A minibinder against thiamine-monophosphate kinase

A helical proline, with a nonpolar ring and no backbone NH to offer, was the landmark of this site on thiamine-monophosphate kinase from Pseudomonadota. The binder was a 94-residue miniprotein that met the site with four strands and a helix. Every structure and binding effect described here was predicted by computation rather than measured.

Target sequence: MPSEFALIERHFKRPARHSVLGVGDDAAIVRPAPGMEIVVTTDMLVAGTHFLPDADPADLGWKTLAVNLSDLAAMGALPRWALLSLALPADKAADEAWLAAYAEGFFACADTFAVDLIGGDTTRGPLAFNVTLFGEIPAGQALLRSAARPADEIWISGTLGLATLGLAQRQARCRLMEPLRSACLRALDRPQPRIALGRALAQDGLAHAAIDVSDGLLADLGHILERSQATATLHFDRLPAAVLYCGNDVDARLATDCLLGGGDDYELAFTAPAARHEDILALGARLQIPLTCIGTVAAGPAGRIHLLDADGREMSPARRGYDHFAPATADTDTAEKKT

Starting binder: MKLKVKAAKAKAKTEDGKELEGVVLYVVPEDEKDFDPSDPSSGDPIDMIFFMKNPDDGSFDPVSIGSGKDAKKAKELFKKSLKIKELKLTEVKL

In the starting model that proline, target P179, lay against binder V23, L25, F51 and F60. Binder V27, D47, I49 and I65 covered the target stretch from P240 to V243, where a loop ran into a helix, and V5 met target C246. Binder D57 and D61 formed salt bridges with target R186, while the binder helix rested on target A285 and Q288. Each round made one or more replacements in the baseline, the best design up to that point, and was judged against it.

1. S67D put an acid on the fourth strand, where the serine had only grazed target R238. Predicted binding was essentially unchanged, and the starting design remained the baseline. The aspartate found no lasting partner, so having an arginine nearby was not enough to produce a salt bridge.

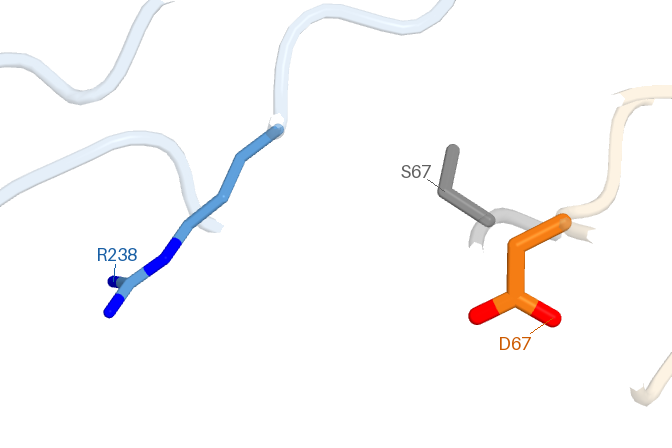
S67D beside target R238, with the old side chain in gray, the new one in orange and the target in blue. Dashes in these pictures mark polar contacts in a single prediction; the text follows the consensus of the predictions, so the two can differ.

2. F51N exchanged a third-strand phenylalanine, which lay against target P179 and A183, for a small amide. The predicted effect was strongly negative, and the binder could no longer be placed with confidence. Proline and alanine side chains offer only hydrocarbon, which an aromatic ring probably covered far better than asparagine could.

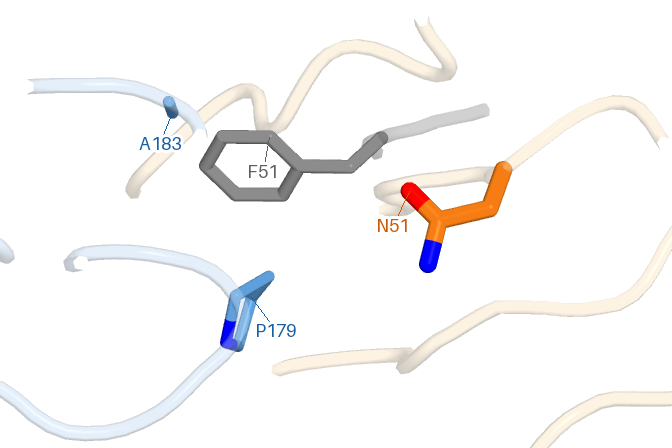
F51N with target P179 and A183.

3. D47E added one methylene to a third-strand aspartate that touched target A242 and hydrogen-bonded to its backbone. This was predicted to strengthen binding greatly, and the variant became the baseline. The glutamate bonded to the backbone of A241, A242 and V243 and lay along P240 to A242. Backbone NH groups at the start of a helix lack their usual partners, and the extra reach likely let the carboxylate cap several at once.

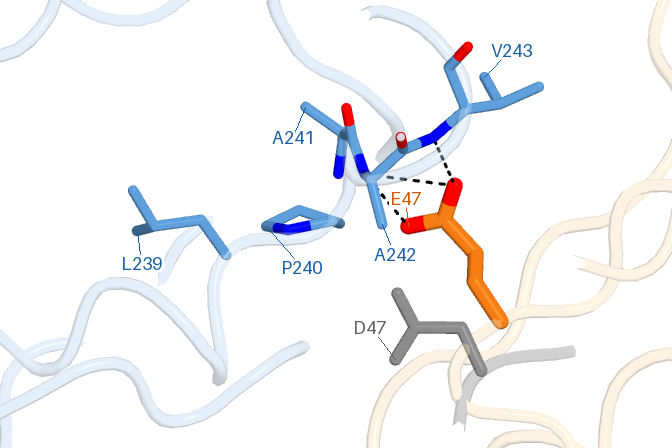
D47E against the target segment from L239 to V243.

4. L77Y placed a tyrosine on the binder helix, where the leucine had no persistent contact with the target. The replacement was predicted to weaken binding sharply and was dropped. The tyrosine merely brushed target L281, which did not explain so large an effect.

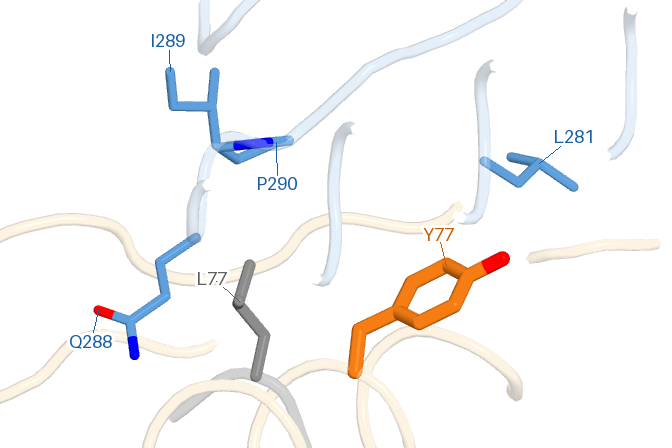
L77Y near target L281, Q288, I289 and P290.

5. E47L/F60L/P62M altered the glutamate bonded to target A241 through V243, a phenylalanine lying on target E178 and P179, and a proline just touching target A183. Together they had a large negative predicted effect, and no reliable pose emerged. Leucine's side chain cannot accept hydrogen bonds, making position 47 a plausible cause, although the two fourth-strand replacements may have contributed.

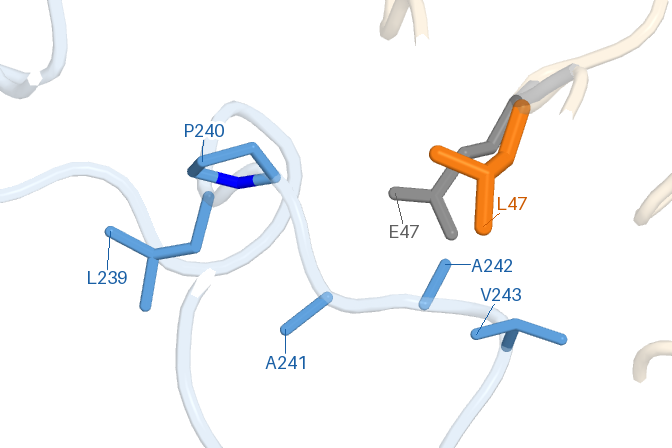
E47L with target residues L239 to V243.

6. D61E/L77K/L82Q lengthened the fourth-strand acid paired with target R186 and made polar two helix leucines that had no stable target contact in the baseline. The predicted effect was positive, and all three were carried forward. E61 kept the salt bridge, while K77 and Q82 lightly touched target L291 and Q288, respectively. Elsewhere, binder P62 settled on target T159, and binder G68 formed a backbone-to-backbone hydrogen bond with target D237. The gain may have come from a small adjustment in how the binder sat, but no single replacement could be credited.

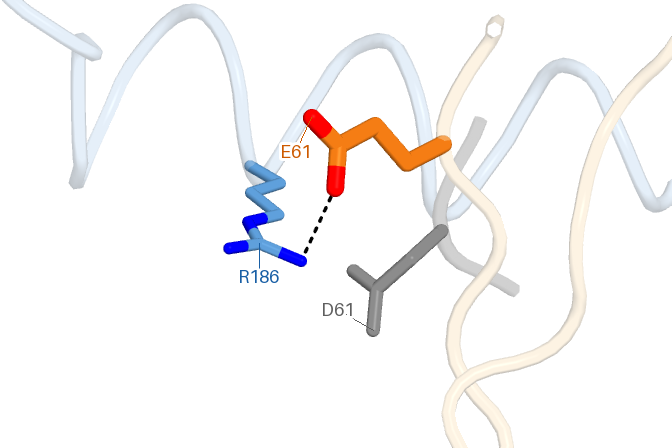
D61E beside target R186.

7. L3F enlarged a first-strand leucine that just reached target C246. Binding was predicted to weaken, so the leucine stayed. The ring made no better contact with the cysteine, and the bond between binder G68 and target D237 disappeared, as did the close approach of binder K69 to the like-charged target R238. Extra bulk at this edge may have shifted the binder enough to matter elsewhere.

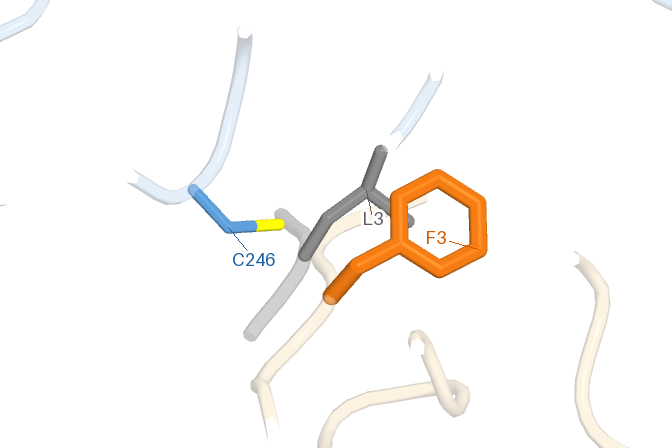
L3F next to target C246.

8. G68S gave a side chain to the loop glycine whose backbone bonded to that of target D237. The predicted effect was large and negative. The serine held no contact, binder P62 left target T159, and binder S67 lost both its packing against target R238 and its hydrogen bond to the L239 backbone. Glycine allows backbone angles that other residues disfavor, and the loop probably needed that freedom to lie against the target.

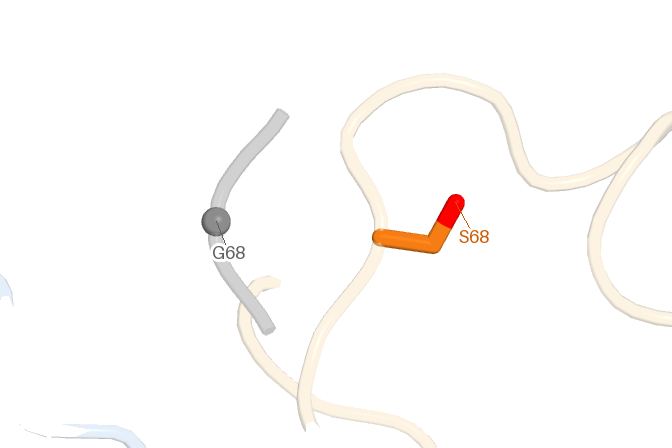
G68S in the binder loop, with no target residue near enough to be drawn.

9. E47F/I49W/I65K replaced the backbone-binding glutamate and two isoleucines, I49 against target V243 and I65 against target T159 and P240. The set was predicted to weaken binding severely, leaving the binder's position uncertain. Lost hydrogen bonds, an oversized indole and a charge on a largely nonpolar patch were all plausible causes that this round could not separate.

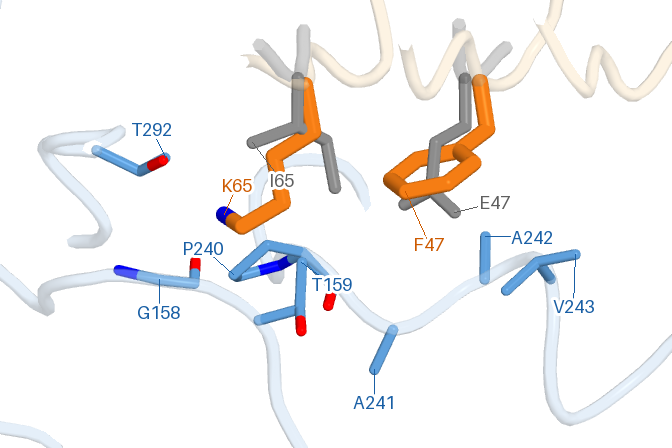
E47F and I65K with target G158, T159, P240 to V243 and T292.

10. L3S shortened the leucine at the fringe of target C246 to a serine. Here the predicted effect was negative, and the serine made no lasting contact with the target. Since phenylalanine had also fared worse, a medium aliphatic side chain seemed to suit this position, perhaps as much for the binder's own packing as for the light contact.

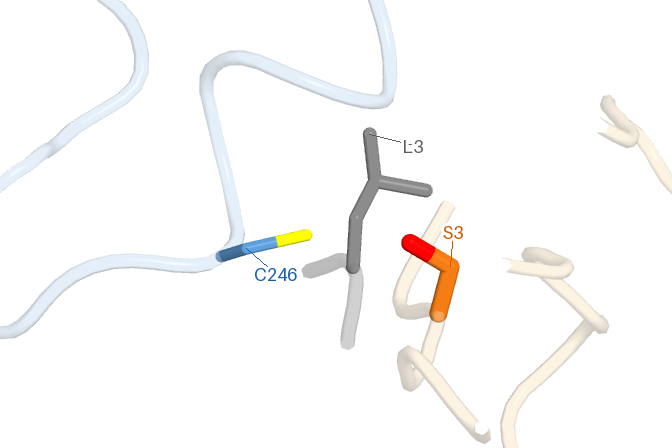
L3S next to target C246.

11. E61Q/S67E/S81H neutralized the acid paired with target R186 and replaced two serines, S67 at target R238 and L239, and S81 at target A285 and Q288. The combination was predicted to weaken binding and was set aside. Q61 still touched and hydrogen-bonded to R186, without the salt bridge. H81 kept A285 and the backbone bond to Q288 but no longer packed against the latter. E67 had no stable partner, and the neighboring G68 lost target D237. Each site gave something up, so the cost may have been shared.

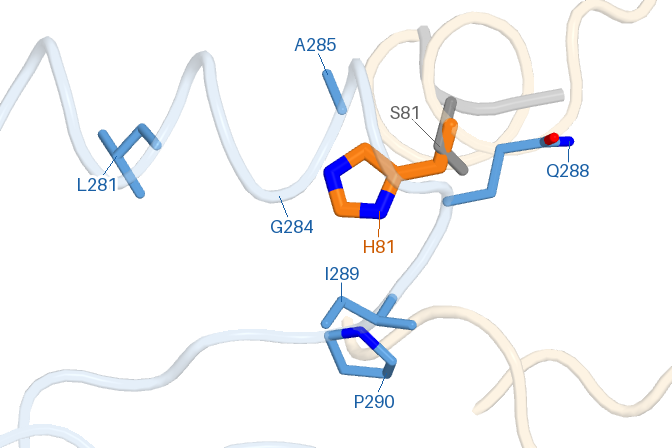
S81H among target L281, G284, A285 and Q288 to P290.

12. F60Y added a hydroxyl to the ring lying on target E178 and P179. The predicted effect was neutral, and the baseline kept phenylalanine. Tyrosine reproduced the packing and the backbone hydrogen bond to target S182, suggesting that the hydroxyl was accommodated but had nothing to add.

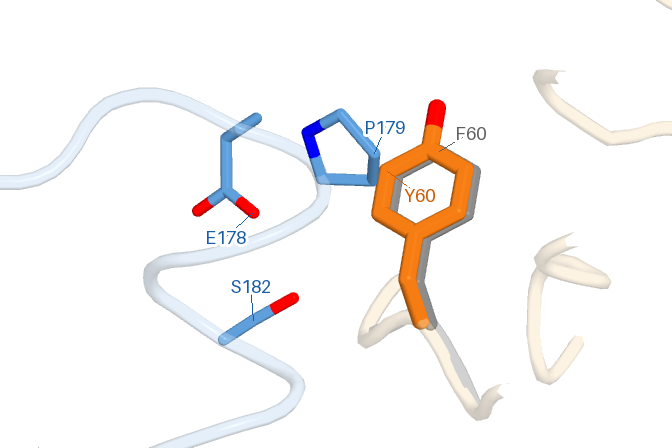
F60Y with target E178, P179 and S182.

13. I65Y put an aromatic ring in place of the fourth-strand isoleucine seated on target T159 and P240. This was predicted to weaken binding greatly. The tyrosine touched target G158, P240 and P290 and hydrogen-bonded to the G158 backbone, but binder P62 lost T159 and binder S67 lost R238 and L239. The larger side chain probably made its own contacts by propping the rest of the strand away from the target.

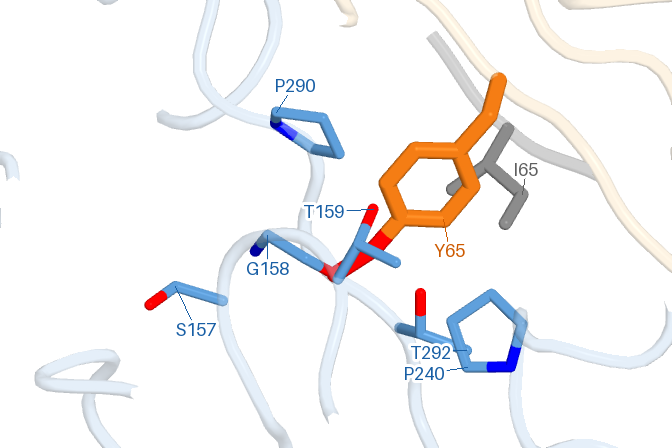
I65Y among target S157 to T159, P240, P290 and T292.

14. S59L introduced a leucine early in the fourth strand, where serine had skimmed target S182 and R186. The predicted effect was strongly negative. The leucine actually packed against both residues, so the contacts alone gave no explanation. One possibility was that a hydrophobic group crowded a polar spot where the arginine needed access to water and to the binder's acids.

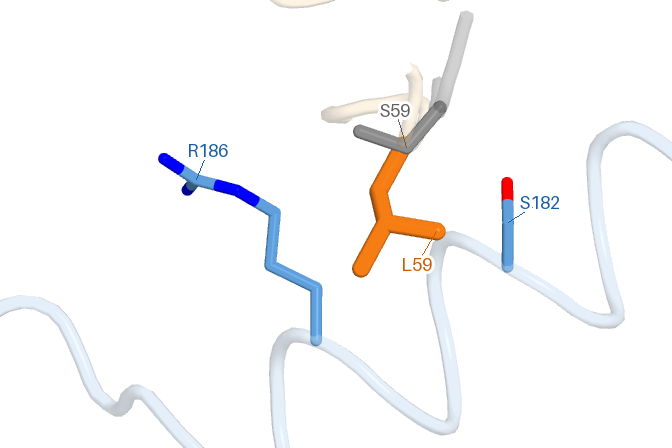
S59L beside target S182 and R186.

15. S64A removed the hydroxyl from a fourth-strand serine in marginal contact with target P290. The replacement was predicted to strengthen binding and entered the baseline. Alanine touched P290 just as lightly, leaving the reason unclear, though a methyl group may have been easier to bury beside the proline than a hydroxyl.

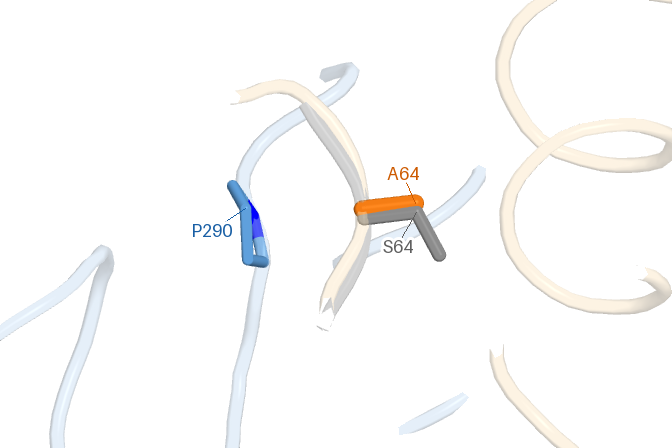
S64A beside target P290.

16. M1W/G68N/K77L changed the first residue, which had no regular target contact, the glycine bonded to target D237, and the lysine grazing target L291. A large negative effect was predicted. Neither W1 nor L77 engaged the target, and N68 hydrogen-bonded to D237 without preserving the backbone-to-backbone pairing. Binder E47 and I65 picked up target P240 and P290, respectively, but S67 lost R238 and L239. The resemblance to round 8 pointed to the glycine, although the other replacements could not be excluded.

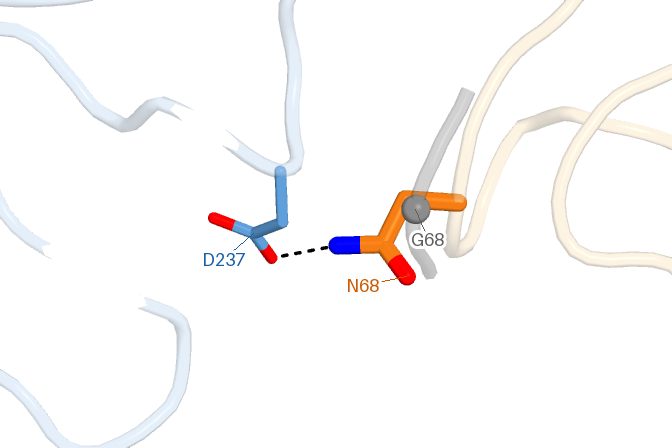
G68N with target D237.

17. S67L substituted leucine for the serine that lay against target R238 and bonded to the L239 backbone. Binding was predicted to weaken, and the serine was retained. Leucine spread over R238, L239 and P240 but could not make the hydrogen bond. Binder I65 gained target P290, whereas V27 lost C246, E47 its bond to V243, and G68 its bond to D237. A small hydroxyl probably fitted this close approach best. Aspartate may have cost nothing in round 1 because the serine had no such bond in that design.

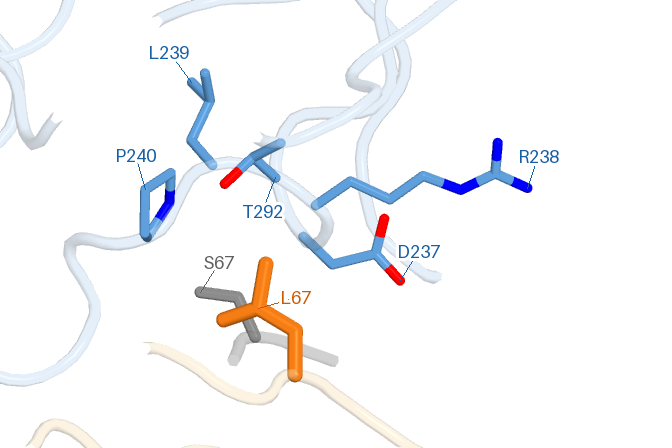
S67L with target D237 to P240 and T292.

The best design overall was the baseline from round 15, carrying D47E/D61E/S64A/L77K/L82Q. It was predicted to bind far more strongly than the starting design, and its interface was modelled with confidence.

Final binder: MKLKVKAAKAKAKTEDGKELEGVVLYVVPEDEKDFDPSDPSSGDPIEMIFFMKNPDDGSFEPVAIGSGKDAKKAKEKFKKSQKIKELKLTEVKL

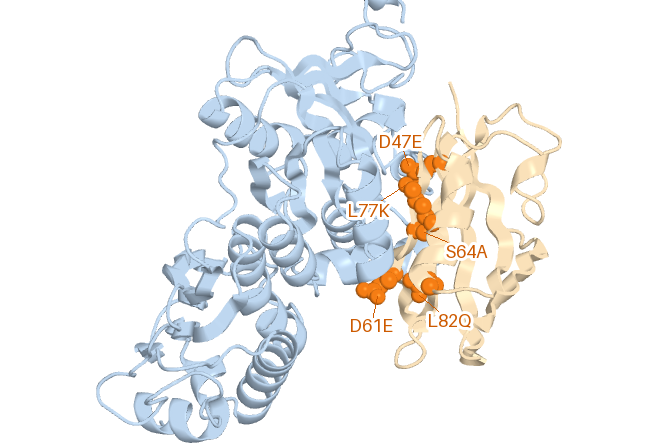
The final complex, with the target in pale blue, the binder in pale orange and the side chains that differ from the start as orange spheres.

The predictions favored a binder that covered this target's small nonpolar side chains while satisfying its exposed backbone. The clearest preference was for glutamate at binder position 47, long enough to bond to the backbone of target A241 through V243. Target P179 called for a hydrophobic cover made of binder V23, L25, F51 and an aromatic ring at 60, either phenylalanine or tyrosine. Aliphatic side chains at binder 3, 5, 27, 46, 49 and 65 lined the target surface from P240 to C246, and serine at 67 followed by glycine at 68 suited the backbone of target L239 and D237.

Toward the edges, the favored designs kept acids near target R186, although only binder D57 retained that salt bridge in the final model. Alanine was preferred to serine at 64, and binder K80 and S81 rested on the target helix at A285. E61, K77 and Q82 were supported only as a group. The predictions argued against a small polar residue at 51, tyrosine at 65 or 77, leucine at 59 or 67, phenylalanine or serine at 3, and a side chain at 68. Above all, they disfavored added bulk that gained local contact at the expense of hydrogen bonds to the target's backbone.